# Side-chain swaps in an antibody Fv against a PTS EIIA type-4 domain-containing protein

Target sequence: MNKTKVIVITHGDLVNGLIKTCEMFAGKLSDTYGISVQPGDTIEKIAQQLEEIVINNEGVEFIICVDILGGTPFNVACLQKKKNSNIHIITGVNLPILLFLSLERDSYSTINEMKDCLMSEIQNSIKFV

Starting Fv: VH: EVQLLESGGGLVQPGGSLRLTCATSGFYFFIQIMSWVRQAPGKGLEWVSSYRGFVSKTYYADSVKGRFTISRDNSKSTLSLHMNSLRAEDSALYFCAKLMRLRYRGTAIDSWGQGTLVTVSS VL: DIQMTQSPSTLSASVGDRVTITCRASQSIYKRLAWYQQKPGKAPKLLIYTASKLHSGVPSRFSGSGSGTEFTLTISSLQPDDFATYYCQHSYNGVLTFGQGTKVEIK

This is the structural model for those sequences.
């Protein structure tokens, strides 16, 4: 499988909390980037931050984790995906998702195999109890 | 401080069963990769089984596949090895091992227990 | 299935000697190799991981090198505490394979 990088884009400080909490368990995260959308940020500003991460990493698969389907993080990620076939998007990011990507993403032969296992892990981690 | 304490070894007849338990403390058990490694008297180290935490995948050496089952209990932070259809060649000191995840899909054992002895004899 | 072969099986040495142990993989394993030390009646302990990285608390006289199929563990100046059996180990996705071991004895 090609080298993978993770980009977490959320409204507000959620991205920082997710990364910091993930690092409690997994240690310092390599090839993982955060983008925070603050009040007043334009789509153009966030799109440029994302572009700076992806433009200099040829031969890399990017997994972009966003908080809300249809929000600014999602829309910016979709714009990048239109330009680059190596962009993969998951919505509704949470700690189990980021932990999976940090601990397990490199254990798969293909990106599609990784995606299938991640979706299975999500199904197993979210329950009414 | 990482602690691994094995128990459950003993003398058993061929064809019998045993359950080994490893009590753990000092780390986040639910995400760890854990293994059983055995050593027959006067012999080298032999990997038996691994439990890959978080994703809950299991792996077995060919010599034990179908006879041994590795499991864990996150609420008690314990690893278990259920051994069935025991044979003389299963006689060994069984170590509980904690693995760290490394680059390139590798692992290494960064902590070992002291082992529990299993003797399979008529 | 990957086989790991160590040489020599037994090595006699004196305090102060430079000791080299070789581990050969049946296929390329890149750098997925670790070295362990085991004294009689004791559990093994990790020395080297990822072929060349020294584990915390291991003396700097221990070093590892290699990639692909051939790896070495070197003790630059053997100390009394270093007489033990040494194992190399390959791993991939939770599956482990050990070499047969090398016993380092007092000459």
């Amino acid at each position: 499988m090609n080298k993978t990088k993770v980009i977490v884009i959320t409204h507000g400080d959620l991205v920082n909390g997710l990364i910091k909490t993930c690092e409690m368990f997994a240690g310092k995260l390599s090839d993982t980037y955060g983008i925070s959308v603050q009040p007043g940020d334009t789509i153009e500003k966030i799109a440029q931050q994302l572009e700076e991460i992806v433009i200099n990493n040829e031969g890399v698969e990017f997994i972009i984790c966003v908080d809300i389907l249809g929000g600014t993080p999602f829309n910016v990620a979709c714009l990048q995906k239109k330009k680059n076939s190596n962009i993969h998007i998951i919505t509704g990011v949470n700690l189990p998702i980021l932990l999976f990507l940090s601990l397990e993403r490199d254990s798969y032969s293909t990106i599609n195999e990784m995606k299938d296992c991640l979706m299975s892990e999500i199904q197993n981690s979210i329950k009414f109890v | 401080e990482v602690q691994l304490l094995e128990s459950g070894g003993g003398l058993v007849q061929p064809g019998g069963s045993l359950r080994l338990t490893c009590a753990t403390s000092g780390f986040y058990f639910f995400i760890q990769i854990m293994s059983w490694v055995r050593q027959a008297p006067g012999k080298g180290l032999e990997w038996v089984s691994s439990y890959r935490g978080f994703v809950s995948k299991t792996y077995y050496a060919d010599s034990v596949k179908g006879r041994f089952t590795i499991s864990r209990d996150n609420s008690k932070s314990t690893l278990s090895l259920h051994m069935n259809s025991l044979r003389a060649e299963d006689s060994a000191l069984y170590f509980c091992a904690k693995l760290m995840r490394l680059r390139y899909r590798g692992t290494a054992i960064d902590s070992w227990g002291q082992g529990t002895l299993v003797t399979v004899s008529s | 299935d990957i086989q790991m072969t160590q040489s020599p099986s037994t090595l006699s040495a004196s305090v102060g000697d430079r000791v080299t142990i070789t581990c050969r993989a049946s296929q390329s394993i890149y750098k997925r190799l670790a070295w362990y030390q085991q004294k009689p009646g004791k559990a093994p302990k990790l020395l080297i991981y990822t072929a060349s990285k020294l584990h915390s608390g291991v003396p700097s006289r221990f070093s590892g090198s290699g990639s692909g199929t051939e790896f070495t563990l070197t003790i630059s100046s053997l100390q009394p505490d270093d007489f033990a059996t040494y194992y190399c180990q390959h791993s991939y996705n939770g599956v482990l394979t050990f070499g047969q071991g090398t016993k380092v004895e007092i000459k």

The site on the target, a PTS EIIA type-4 domain-containing protein, combines a hydrophobic helical surface (F25, P96, L99, F100 and L103) with a polar edge running from E104 into the loop that ends at S109. In the starting design, heavy-chain Y28, F30 and I31 of CDR-H1 gather around target F25, while heavy-chain F54 and V55 of CDR-H2 cover the helix bearing target F100. Heavy-chain R52 and R101 both form salt bridges with target E104.

All structures and effects on binding described here are computational estimates, and none has been tested experimentally. Residues are numbered sequentially along each chain, without an antibody numbering scheme. Each candidate is made from and compared with the parent, the best design up to that point.

## CDR-H1, CDR-H2 and the helical surface

Heavy-chain F30Y+R52G+K57R is predicted to be strongly deleterious. The candidate cannot be placed reliably on the target, so only the parent's contacts offer clues. Glycine cannot replace the salt bridge from heavy-chain R52 to target E104 or its hydrogen bond to target S107. That loss is a plausible cause, although the milder swaps beside target F25 and Y108 may contribute.

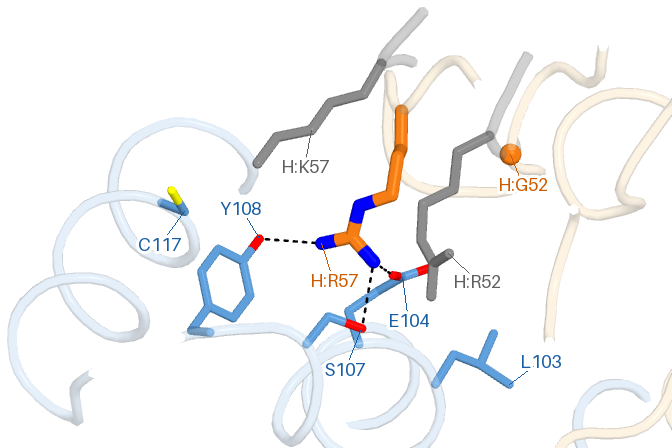
Heavy-chain R52G+K57R near target E104, S107 and Y108, with old side chains in gray, new ones in orange and target residues in blue. Each close-up shows one of several predicted models, with close polar atoms joined by dashes; the discussion ignores those that don't recur across predictions.

The candidate with heavy-chain F30T+I31T+F54V is predicted to bind much more weakly. In the parent, heavy-chain F30 and I31 rest against target F25, and the heavy-chain F54 ring spans target P96, L99, F100 and L103. No dependable binding mode emerges with the smaller replacements, which probably bury too little of this nonpolar surface.

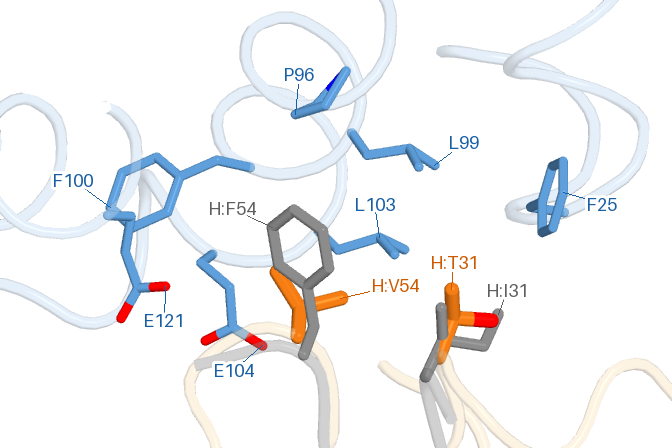
Heavy-chain I31T+F54V with target F25, P96, L99, F100 and L103.

For heavy-chain G53S with light-chain N93G, the predicted effect is neutral. The original residues only graze target E104 and S107, respectively, and neither replacement keeps a steady contact. Little appears to be lost or gained, and the parent is retained.

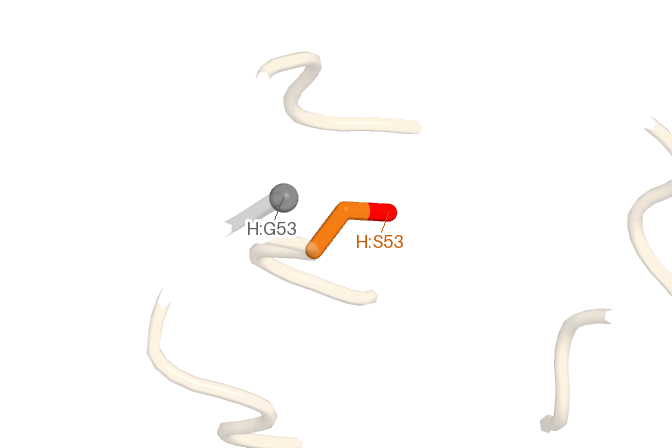
Heavy-chain G53S, with no target residue near enough to be shown.

Heavy-chain Y28L+F54K is predicted to weaken binding sharply. The swaps remove one aromatic ring from target F25 and another from the patch around target F100, and the modeled placement becomes uncertain. Burying a lysine charge among nonpolar groups is generally costly, but its effect cannot be separated here from that of the leucine.

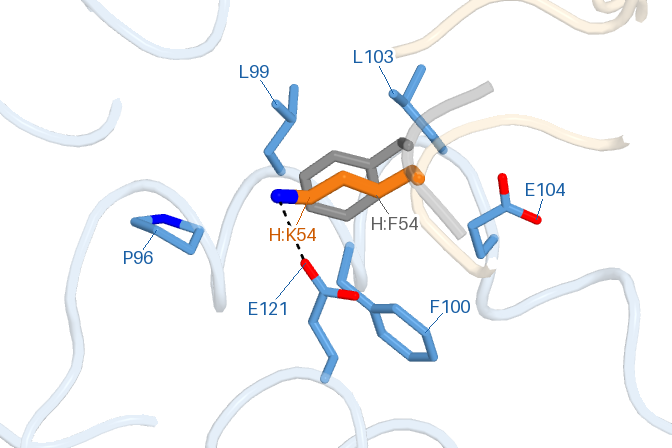
Heavy-chain F54K beside target P96, L99, F100 and L103.

Combining heavy-chain R52L+F54K is also predicted to be highly deleterious. Leucine cannot pair with target E104 as arginine does, and lysine lacks the flat face that phenylalanine presents to the helix. No reliable complex results, plausibly because charge is removed from a polar contact and added to a hydrophobic one.

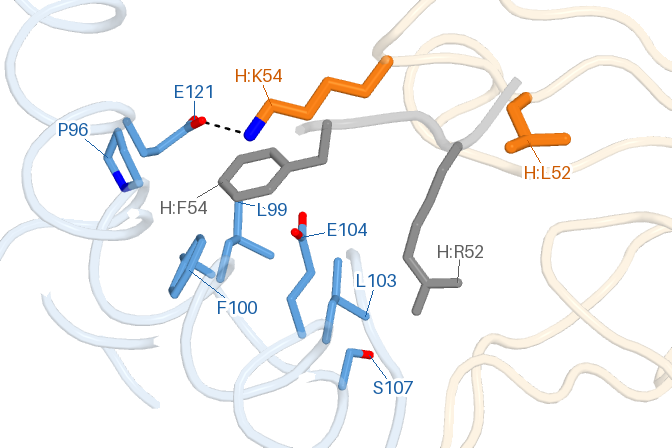
Heavy-chain R52L+F54K with target F100, L103, E104 and S107.

With heavy-chain Y28L+F54L and light-chain N93Y, much weaker binding is predicted. Both heavy-chain positions stay hydrophobic, yet the Fv finds no convincing orientation, which suggests that ring shape or size matters against target F25 or the F100 patch. Alternatively, the bulky light-chain tyrosine may fit poorly where asparagine only brushes target S107.

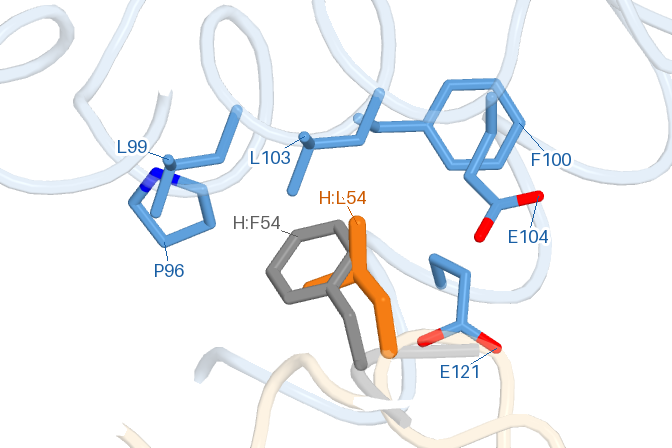
Heavy-chain F54L beside target P96, L99, F100 and L103.

Heavy-chain Y28V+F30A+I31Y is predicted to be severely deleterious. All of these positions touch target F25 in the parent, and heavy-chain I31 also reaches target L103. A new ring at position 31 apparently does not compensate for those removed at 28 and 30, and it may itself crowd the site. The modeled complex is too uncertain to tell.

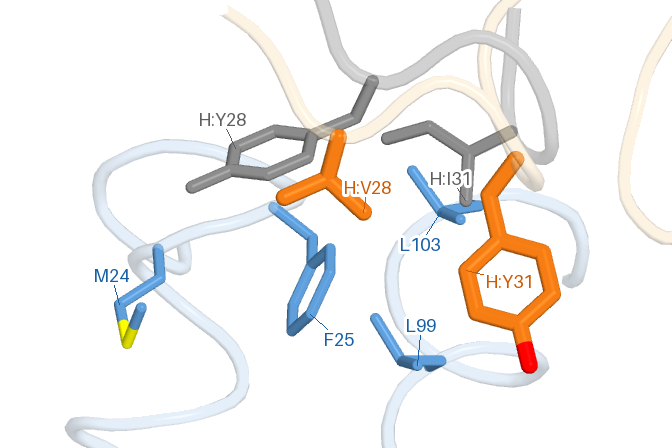
Heavy-chain Y28V+I31Y with target M24, F25, L99 and L103.

## CDR-L3 and the target loop

The light-chain Y92D+V95A candidate is predicted to bind much more tightly. Neither position holds a steady contact with the target before or after the swaps, but nearby light-chain N93 gains a hydrogen bond to the backbone of target S107. The smaller side chains may let CDR-L3 settle against the target loop, although the contacts alone do not fully explain so large a change. Both swaps are carried forward in the new parent.

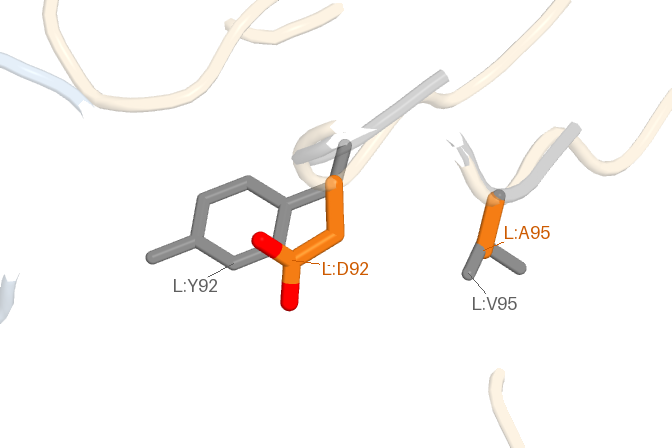
Light-chain Y92D+V95A, with no target residue within drawing range.

## CDR-H2 and CDR-H3 around target F100 and E104

Heavy-chain R52Q+F54W+R103S is predicted to be strongly deleterious relative to this parent. Glutamine at position 52 offers target E104 a hydrogen bond in place of a salt bridge. Tryptophan still lies against target P96, L99 and F100 but loses L103, so a larger ring does not necessarily cover more of the patch. Serine gives up the salt bridge to target D31 and only skims target D106. It also removes a positive charge from beside target K3, but any such relief seems outweighed by the losses.

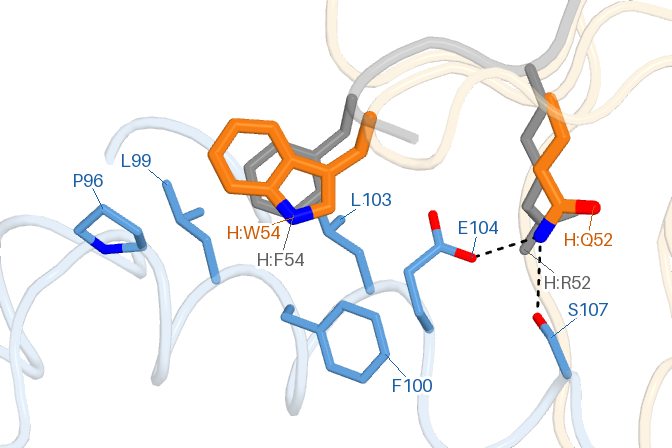
Heavy-chain R52Q+F54W with target P96, F100, L103 and E104.

Weaker binding is predicted for heavy-chain R52K+R101N. Lysine preserves the salt bridge to target E104 and hydrogen-bonds to target S107. Asparagine stays against target L103 but has no salt bridge to E104, and its hydrogen bond goes to the backbone of target F25 instead of L103. Elsewhere, heavy-chain I31 gains contact with target L99, while heavy-chain R105 and light-chain N93 lose hydrogen bonds to the target loop's backbone. These lost bonds and the missing charge at heavy-chain position 101 probably account for the decline.

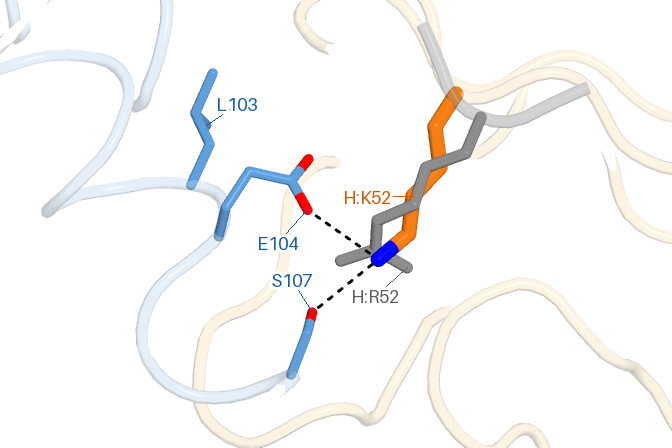
Heavy-chain R52K near target L103, E104 and S107.

Heavy-chain F30Y+R101M is predicted to bind far more weakly. Methionine keeps the nonpolar contact with target L103 but can make neither arginine's hydrogen bond to that backbone nor its salt bridge to target E104. The tyrosine scarcely reaches target F25, the Fv shifts, and heavy-chain I31 and F54 both lose target L103. One reading is that the polar bonds of heavy-chain R101 hold the neighboring loops in register, though the tyrosine could also drive the shift.

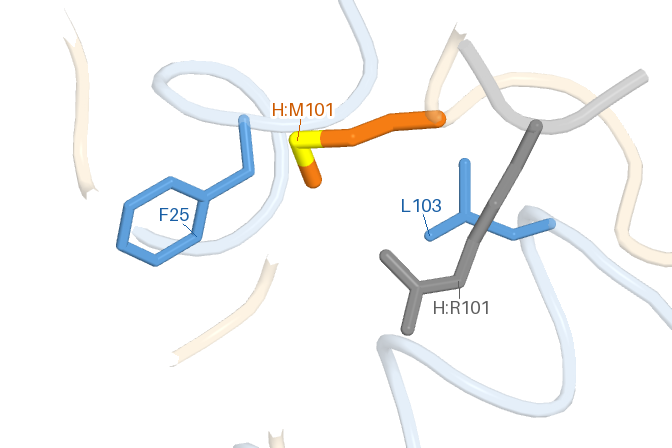
Heavy-chain R101M near target F25 and L103, with the parent superimposed on the candidate's pose.

Heavy-chain F54Y+D110E with light-chain K31N is predicted to be beneficial. Tyrosine keeps a ring against target L99, F100 and L103, now hydrogen-bonds to the backbone of target P96, and reaches target E121. The other swapped positions have no steady target contact in either design. Heavy-chain R103 also gains contact with target S30 and D106, trading a like-charge neighbor, target K3, for target R105. The added hydroxyl is the most direct explanation, but no candidate isolates it. This candidate becomes the parent, with all three swaps retained.

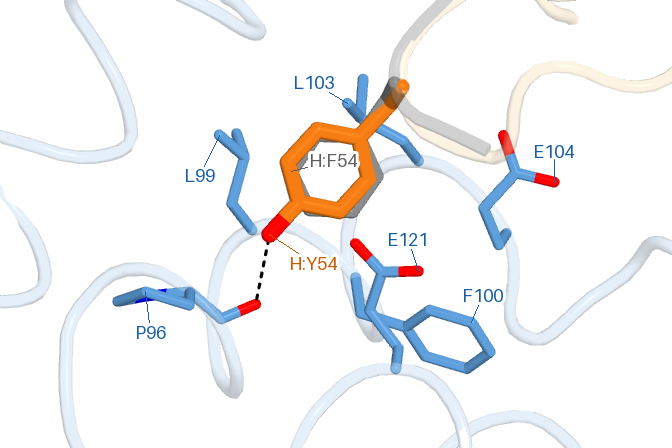
Heavy-chain F54Y with target P96, L99, F100, L103 and E121.

For heavy-chain V55Y+R101M+Y104A, the prediction is strongly deleterious. The Fv adopts a different binding mode, in which position 55 leaves target F100 and E104 for E121, N124 and S125. Methionine touches target A26 and L103 without bridging to E104. Alanine forfeits the tyrosine's contacts with target K3 and D106, although its backbone hydrogen-bonds to target E104. The new contacts appear to be a poor exchange for the old arrangement.

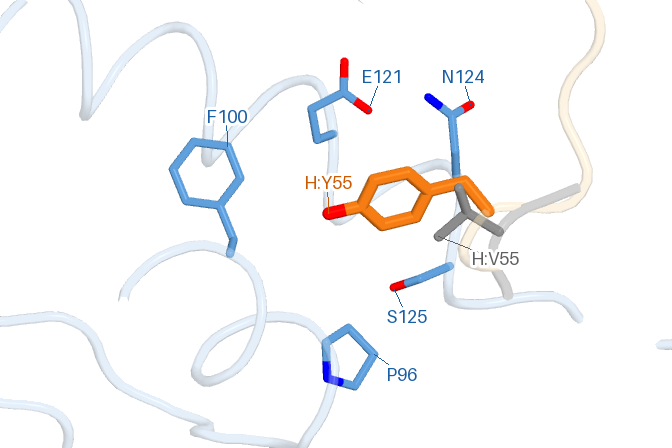
Heavy-chain V55Y near target F100, E121, N124 and S125, with the parent superimposed on the candidate's pose.

Heavy-chain Y28N+Y54N+R101D is predicted to bind much more weakly. No trustworthy placement is found. The asparagines remove the rings from target F25 and the F100 patch, and aspartate puts a negative charge where arginine pairs with target E104, so lost packing and repulsion may act together.

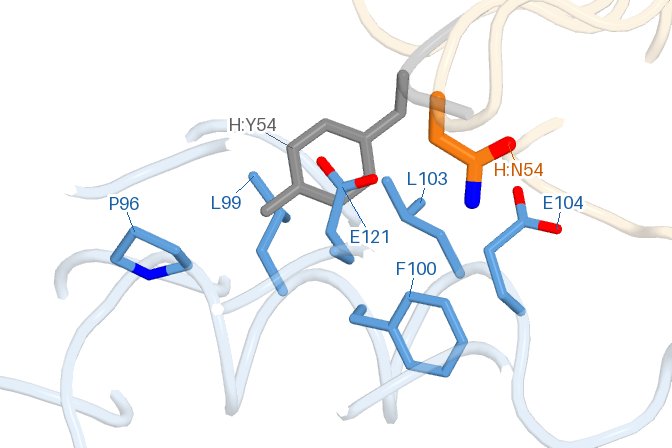
Heavy-chain Y54N near target P96, L99, F100 and L103, with the candidate superimposed on the parent's pose.

A large loss of binding is predicted for heavy-chain G53Y+Y54D+Y104D. The new contacts cannot be assigned with confidence. In the parent, heavy-chain Y54 covers the hydrophobic patch and touches target E121, while heavy-chain Y104 lies against target K3 and D106. Each aspartate would therefore replace a ring with a charge near an acidic neighbor, and tyrosine may be too large for the space glycine occupies beside target E104.

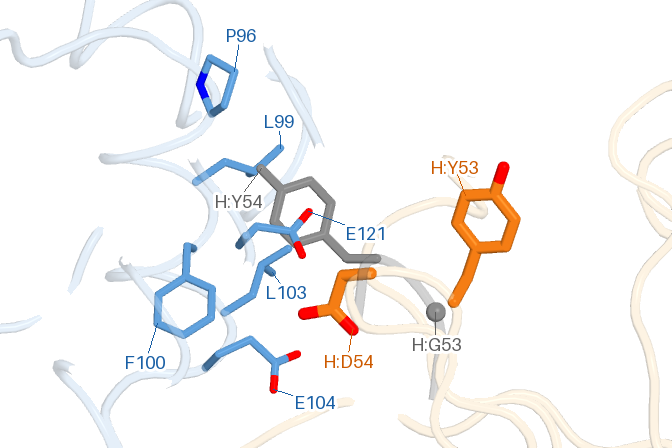
Heavy-chain G53Y+Y54D near target F100, E104 and E121, with the candidate superimposed on the parent's pose.

## The whole interface

The best design carries heavy-chain F54Y+D110E and light-chain K31N+Y92D+V95A. It is predicted to bind much more tightly than the starting Fv, and its interface is modeled with moderate confidence.

Final Fv: VH: EVQLLESGGGLVQPGGSLRLTCATSGFYFFIQIMSWVRQAPGKGLEWVSSYRGYVSKTYYADSVKGRFTISRDNSKSTLSLHMNSLRAEDSALYFCAKLMRLRYRGTAIESWGQGTLVTVSS VL: DIQMTQSPSTLSASVGDRVTITCRASQSIYNRLAWYQQKPGKAPKLLIYTASKLHSGVPSRFSGSGSGTEFTLTISSLQPDDFATYYCQHSDNGALTFGQGTKVEIK

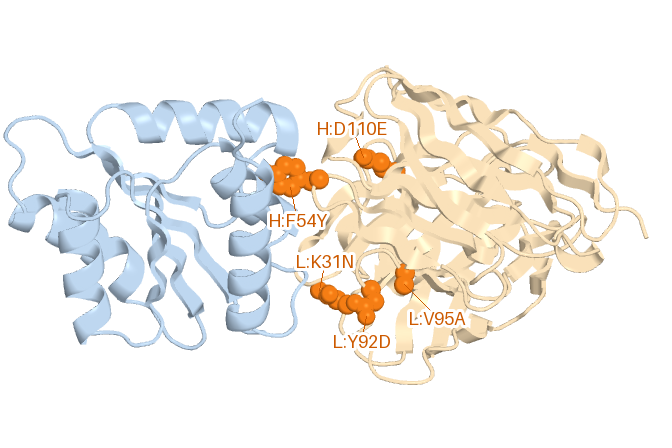
The final complex, with the target in pale blue, the Fv in pale orange and side chains that differ from the start as orange spheres.

Because every candidate combines swaps, the preferences of single positions are inferences. On the helical surface, the predictions favor aromatic and hydrophobic cover: heavy-chain Y28, F30 and I31 around target F25, a compact heavy-chain V55 on target F100, and phenylalanine or preferably tyrosine at heavy-chain position 54. Beside target E104, they favor positive charge at heavy-chain positions 52 and 101, with arginine at both in the best design.

Along the polar edge, the favored design sets heavy-chain R103 against target D31 and D106, the heavy-chain Y104 ring against target K3 and D106, and heavy-chain R105 along target D106, S107 and S109. Light-chain N93 hydrogen-bonds to target S107, apparently helped by one or both of the smaller residues at light-chain positions 92 and 95. The predictions disfavor combinations that strip rings from CDR-H1, put small, aliphatic or charged side chains at heavy-chain position 54, or remove either positive charge facing target E104.